# Designing a minibinder against an Sm-like protein

The target is a putative snRNP Sm-like protein from Nitrososphaerota, or possibly one domain of it: MSENFSMLFLKCINKKITLRMNNGKTINGMLVEYDEFMNMTLNDAREESNENFKNLGNTLIRGSSITAIVLPDEN

The starting design is a 75-residue minibinder: QEYPPLYLKRDKNGLPYIVDENGNVVAIYLPNFKEYLKKELKKAGEFSDKEIREAAEKFLDKEARELQLRRARKQ

Predicted structure:
């Protein structure tokens, strides 16, 4: 990770984050931990595709599977 | 206006990201996003490098608008 995303993700700790995945699905959950490779541990994670929801619980998302990250809007 | 605008920008490595009118980062796109988009375009047919770039820009513009509308709905 050559950019300073660490400061950005530090602000997201314990907040709901949304990840777009390389399989076209979306996962949202509370960000608990991340590393320099953008591996992310989420609590209460849910996978969404259209109208379907799948609870993933506490899960590790590999950075290589993430295509986009939507940051929390605190309002 | 009705909904606060979102703006598409690119970092020094050419990676797209979306900001609000105050400069706060709303979404970031990672390097494997291009590979994901290429896979989706291949399902629809063959595309030149120029066509892939144009499709990526249109997709990102739609993403920014979708995020703008979603944020307005949640307030």
């Amino acid at each position: 990770m050559s950019e300073n995303f660490s400061m950005l993700f530090l602000k997201c700790i314990n907040k709901k984050i949304t990840l777009r995945m390389n399989n076209g699905k979306t996962i949202n959950g509370m960000l608990v931990e991340y590393d320099e490779f953008m591996n992310m541990t989420l609590n209460d994670a849910r996978e969404e595709s259209n109208e379907n929801f799948k609870n993933l619980g506490n899960t590790l998302i590999r950075g290589s599977s993430i295509t986009a990250i939507v940051l929390p809007d605190e309002n | 206006q009705e909904y606060p605008p979102l703006y598409l920008k690119r970092d020094k490595n050419g990676l797209p990201y979306i900001v609000d009118e105050n400069g706060n980062v709303v979404a970031i796109y990672l390097p494997n996003f291009k590979e994901y988009l290429k896979k989706e375009l291949k399902k629809a047919g063959e595309f030149s490098d120029k066509e892939i770039r144009e499709a990526a820009e249109k997709f990102l513009d739609k993403e920014a608008r979708e995020l703008q509308l979603r944020r307005a709905r949640k307030q």

The site centers on a target strand running through T67, A68, I69 and V70. The binder lays its third strand alongside, with V26, I28 and L30 making backbone hydrogen bonds to target L71, I69 and T67. The binder's first helix reaches target N22 and S64, while its second meets target R20, V70 and D73.

All structures and binding changes here come from a computational model, with nothing measured. Each candidate adds mutations to the best design so far.

## The first helix and the target's N22 loop

Candidate 1 combines Y36K and A72Y. Its predicted binding strength is far lower than that of the starting design. Binder Y36 rests against target N22, G24 and T67, whereas lysine reaches only N22, hydrogen bonding to its backbone. Binder I28 and N32 also lose packing against target I69 and T67, although binder Y17 gains a contact with target F5. Position 72 of the binder has no lasting contact either way, so losing the broad aromatic ring is the likelier cause.

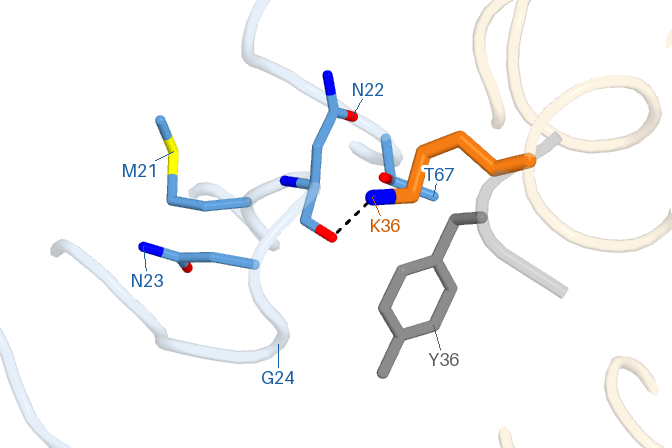
Y36K beside target N22, G24 and T67, with the old side chain in gray, the new one in orange and target residues in blue. In every panel, a dashed line is a polar contact in that particular model; the description keeps to bonds found in a majority of the models.

Here's what Y29W and Y36W do in candidate 2: they raise predicted affinity. Binder W29 sits on target A68, as the tyrosine did. W36 gives up target G24 but keeps N22 and T67, and adds a hydrogen bond to the N22 backbone. Tryptophan offers a wide face and a hydrogen bond donor together, which may suit this loop, though either mutation could supply the gain. Both carry forward.

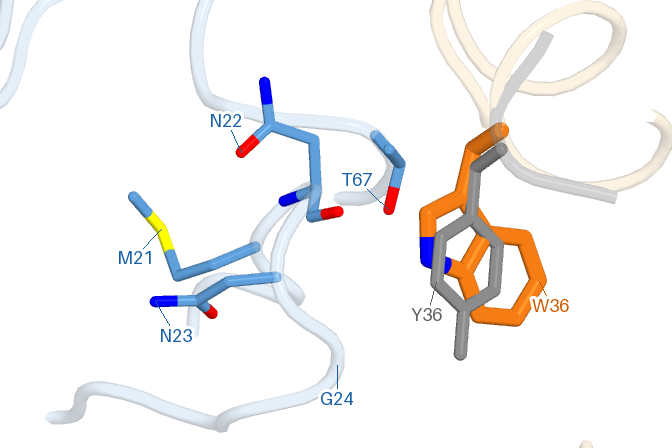
Y36W with target N22, G24 and T67.

## The central strand and its flanks

Candidate 3, bearing D11E and L67Y, is predicted to fall far behind the best design so far. Beforehand, binder D11 only grazes target F5, and L67 lies against target V70. The model cannot place the mutant reliably, so its contacts are unknown. Tyrosine may be too bulky for the space leucine fills.

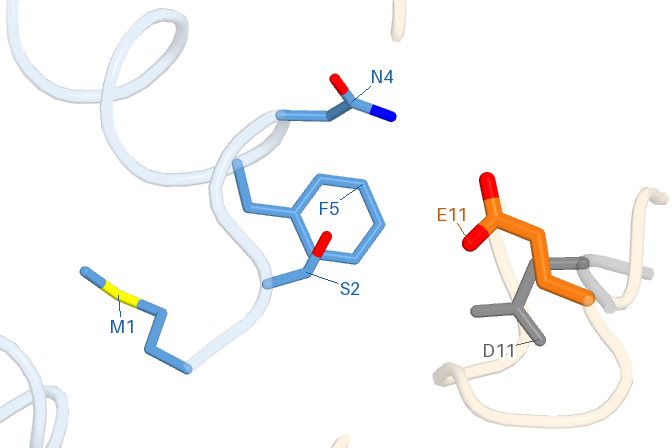
D11E near target M1, S2, N4 and F5.

Candidate 4 tries I28V and N32T; binding holds about steady, per the model. The shorter V28 keeps its backbone bond and its contact with target F5, but loses packing on F9 and I69. Binder T32 keeps the hydrogen bond to target I66 and now simply leans on S64. Binder L15 also meets target F5, perhaps offsetting the losses. Neither mutation is kept.

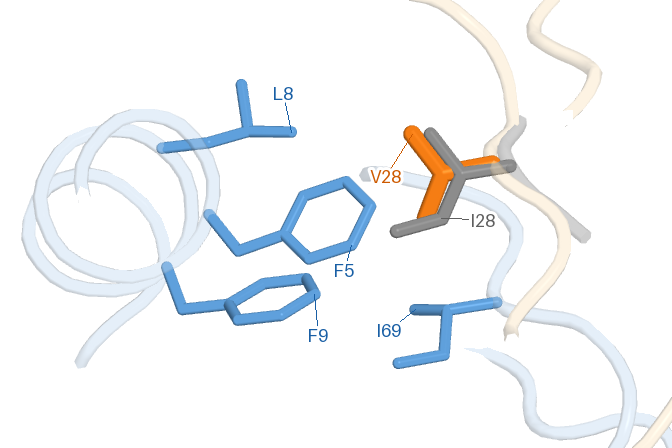
I28V among target F5, L8, F9 and I69.

With N24Y and V25W, candidate 5 has a computed binding strength far below that of the best design so far. Binder N24 originally touches target E74, and V25 nestles against target L8 and L71. No dependable pose emerges for the mutant, but two large rings could plausibly crowd this loop.

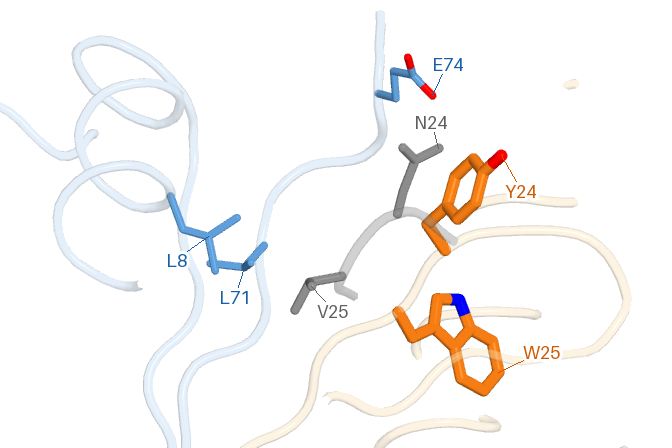
V25W and N24Y overlaid on the earlier design's pose, near target L8, L71 and E74.

Here's what W29T and R70H do in candidate 6: they sharply lower predicted affinity. Binder R70 sits near target R20, so replacing it might ease repulsion between positive charges. Threonine, however, offers much less surface than W29 for covering target A68. That loss may dominate, though the mutant's placement is too uncertain to tell.

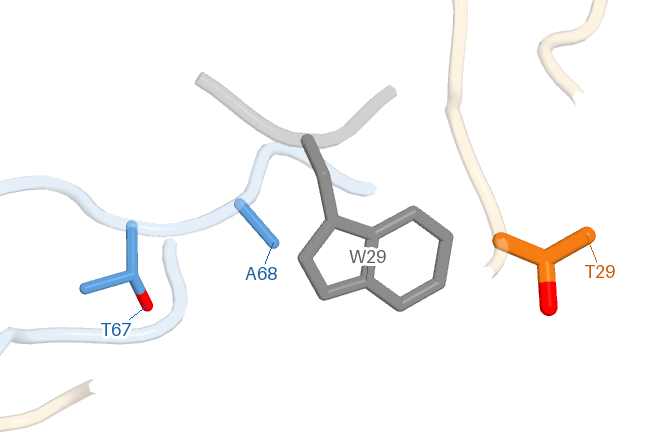
W29T overlaid on the earlier design's pose, beside target T67 and A68.

Candidate 7 carries V25I, V26L and L67V, and in the model it greatly underperforms the best design so far. Binder I25 retains target L8 and L71 and adds M1, while L26 preserves the backbone bond to target L71. The visible loss is at binder V67, which scarcely reaches target V70. Together with candidate 3, this suggests that leucine's size suits the spot, although neither candidate isolates it.

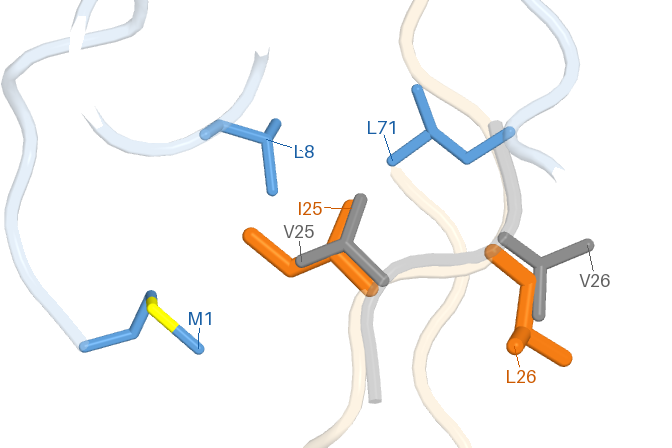
V25I and V26L with target M1, L8 and L71.

Candidate 8 tries N24D and I28R; predicted binding drops steeply, and no reliable pose remains. Binder I28 normally sits among target F5, F9 and I69, a greasy patch where burying a charge should be costly. Aspartate at binder position 24 could also repel target E74.

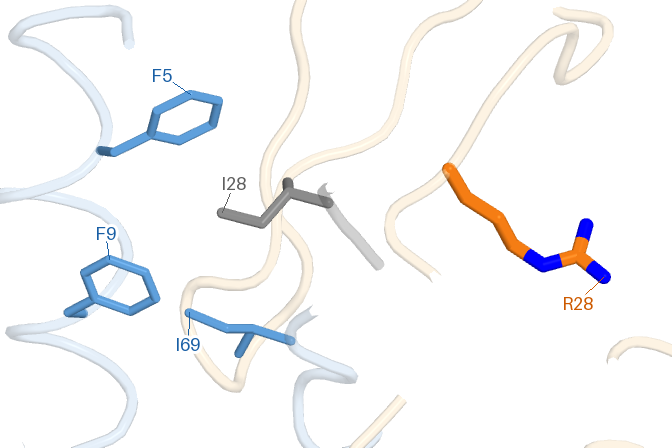
I28R overlaid on the earlier design's pose, against target F5, F9 and I69.

Candidate 9 pairs I28R with R71K. Its modelled binding strength is far lower than that of the best design so far, again without a trustworthy pose. Lysine keeps the charge that binder R71 uses in its salt bridge with target D73, albeit with less reach. The arginine at position 28, shared with candidate 8, is therefore the stronger suspect.

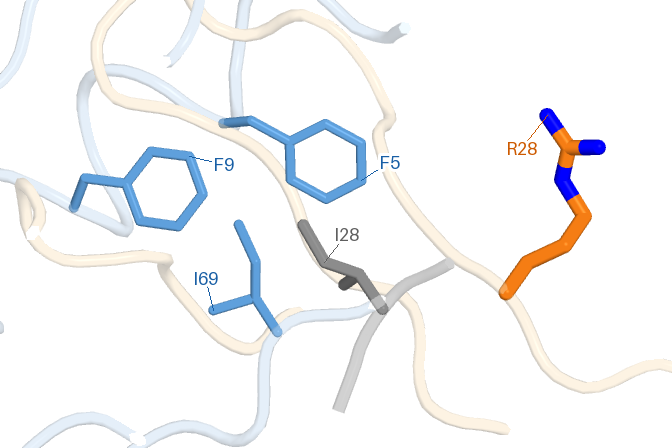
I28R with target F5, F9 and I69, superimposed on the earlier design's pose.

Here's what D11K, V25S and L30F do in candidate 10: they greatly reduce expected affinity. The model settles on no clear arrangement, leaving only the old contacts as clues. Serine would offer target L8 and L71 less nonpolar surface, and phenylalanine may not fit where binder L30 meets target M38, I66, T67 and I69. The charge reversal near target F5 could also matter.

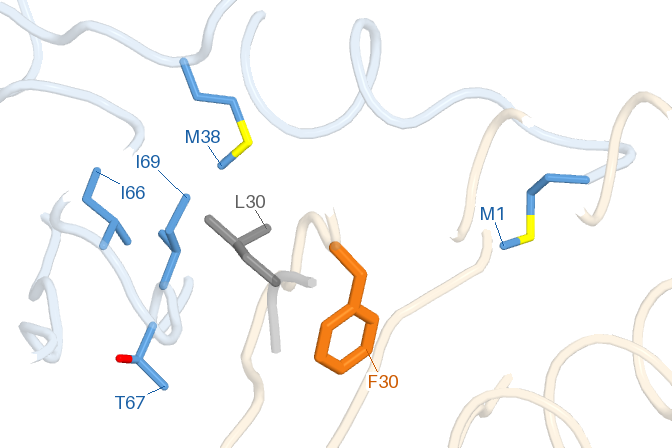
L30F among target M38, I66, T67 and I69.

## The helices and the interface rim

Candidate 11, bearing N32A and K74A, is predicted to outperform the best design so far. Binder N32 hydrogen bonds to the backbone of target S64 and I66, whereas alanine only brushes that region. Binder L30 also loses its packing on target T67, and W36 its hydrogen bond to target N22. Binder position 74 has no stable contact before or after, so the contacts do not explain the gain. Alanine may help by favoring both helices. The two mutations are kept.

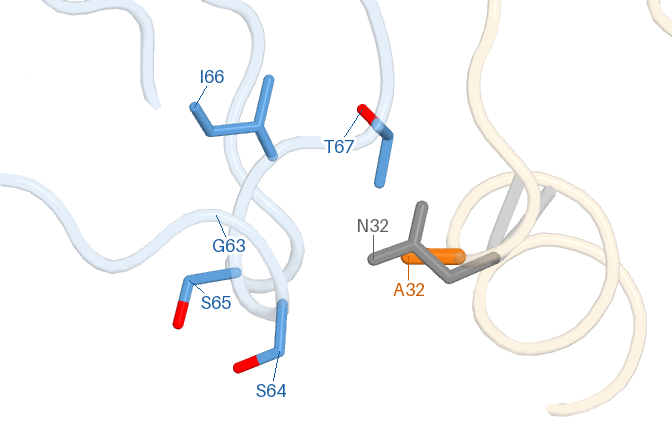
N32A beside target S64, I66 and T67.

Candidate 12 tries P4K, A55F and L69I; binding rises, according to the model. These binder positions lie in an early loop and the second helix, and none holds a persistent target contact in either form. Any benefit is presumably indirect and cannot be assigned to one mutation. All three carry forward.

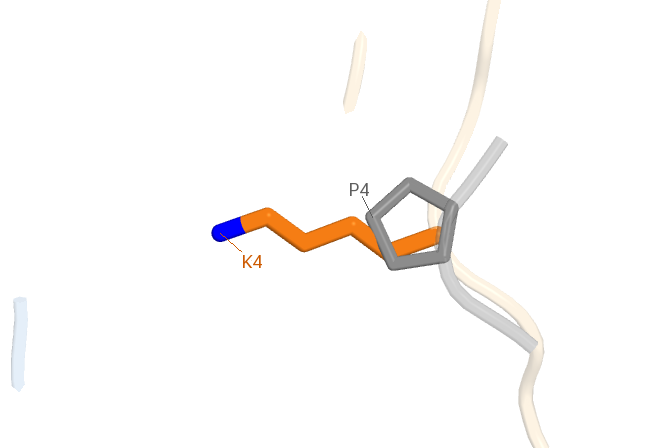
P4K, with no target residue close enough to draw.

For candidate 13, with K4P, K12E and W36K, predicted binding strength is lower than for the best design so far. Neither loop position, 4 or 12, engages the target consistently. Binder K36 keeps target N22 but loses T67, and binder L67 loses its packing on target V70. This echoes candidate 1 and supports an aromatic at position 36, though undoing P4K may contribute.

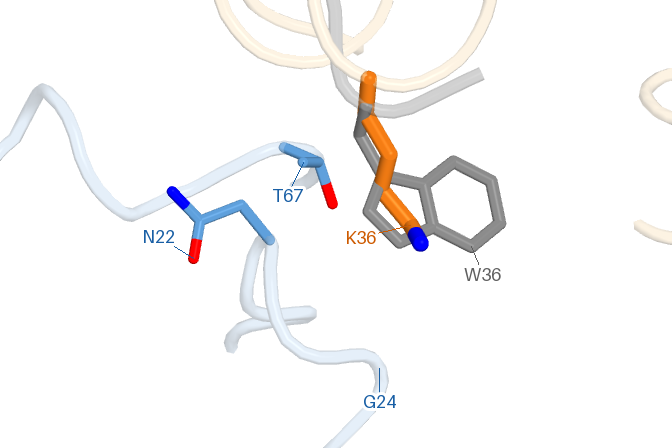
W36K near target N22, G24 and T67.

## The target's F5 patch and the binder's outer positions

Here's what I28V and K62R do in candidate 14: they lower predicted affinity by a wide margin. The mutant has no convincing pose. Valine could weaken packing on target F5, F9 and I69, yet it is tolerated in candidate 4, and binder K62 has no regular target contact to lose. The contacts leave this result unexplained.

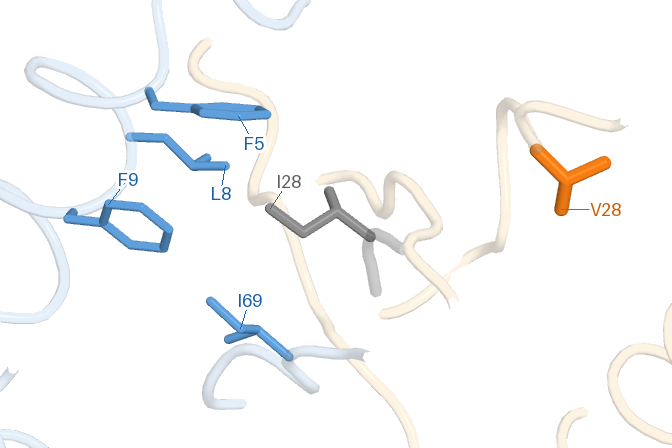
I28V overlaid on the earlier design's pose, with target F5, L8, F9 and I69.

Candidate 15, bearing Q1H and R53K, performs much like the best design so far in the model. Neither binder position makes sustained contact with the target before or after, which fits the lack of change. Neither mutation is adopted.

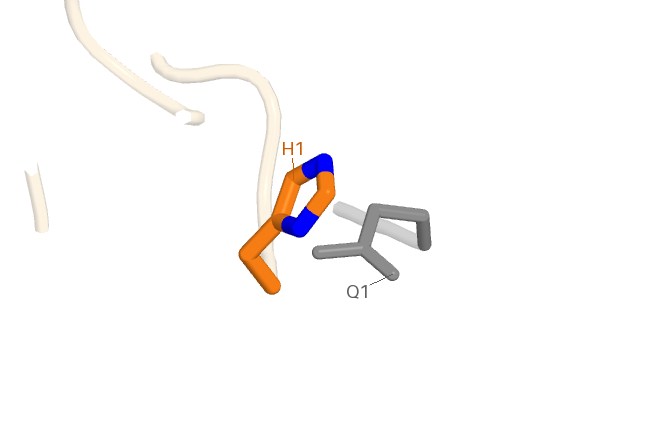
Q1H, with the old binder overlaid on the new pose and no target residue near enough to draw.

Candidate 16 tries R10Y and I28V; computed binding stays roughly level. Binder position 10 has no enduring contact as either residue. V28 loses target F9 but keeps F5 and I69, along with the backbone bond. Valine thus looks tolerable, which points to K62R or the combination in candidate 14. The best design so far stays unchanged.

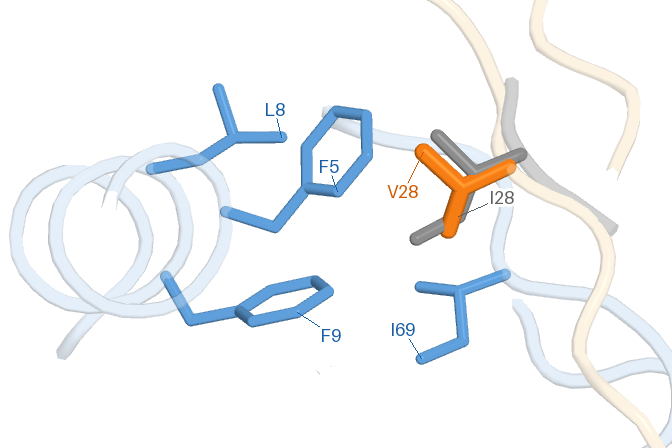
I28V beside target F5, L8, F9 and I69.

## What this target wants from a binder

The best design overall is candidate 12, which carries P4K, Y29W, N32A, Y36W, A55F, L69I and K74A and is predicted to bind far better than the start.

Its sequence is: QEYKPLYLKRDKNGLPYIVDENGNVVAIWLPAFKEWLKKELKKAGEFSDKEIREFAEKFLDKEARELQIRRARAQ

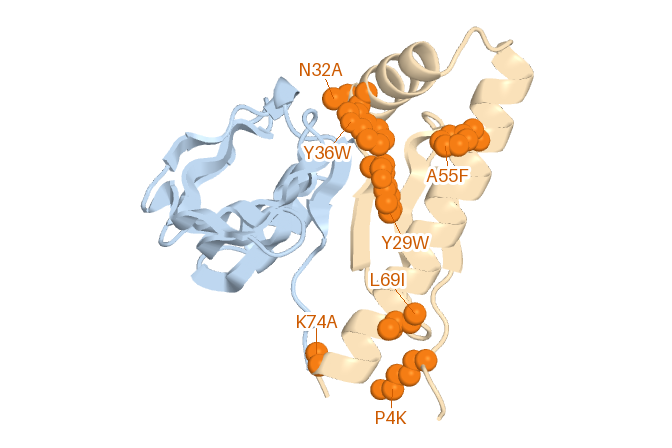
The final complex, with the target in pale blue, the binder in pale orange and side chains that differ from the start as orange spheres.

The final interface is confidently modelled, but the mutations came in groups, so lessons about single positions remain inferences. The predictions favor a binder strand paired with the target's through the backbones of V26, I28 and L30, and lined with modest nonpolar side chains. Binder V25 covers target L8 and L71, A27 meets target V70, I28 fills the patch of target F5, F9 and I69, and L30 reaches target F5, M38, I66 and I69.

Around that strand, they favor tryptophan at binder position 29 over target A68, and at position 36 against target N22 and T67. A small alanine serves at binder position 32, joining F33 on target T67 without asparagine's hydrogen bonds. On the second helix, the favored design retains leucine at 67 for target V70 and arginine at 71 for target D73.

The predictions argue against a positive charge at binder position 28 or 36. More tentatively, they also disfavor a small polar residue at 29, a bulky ring at 25 or 30, serine at 25, and a larger or smaller replacement for L67.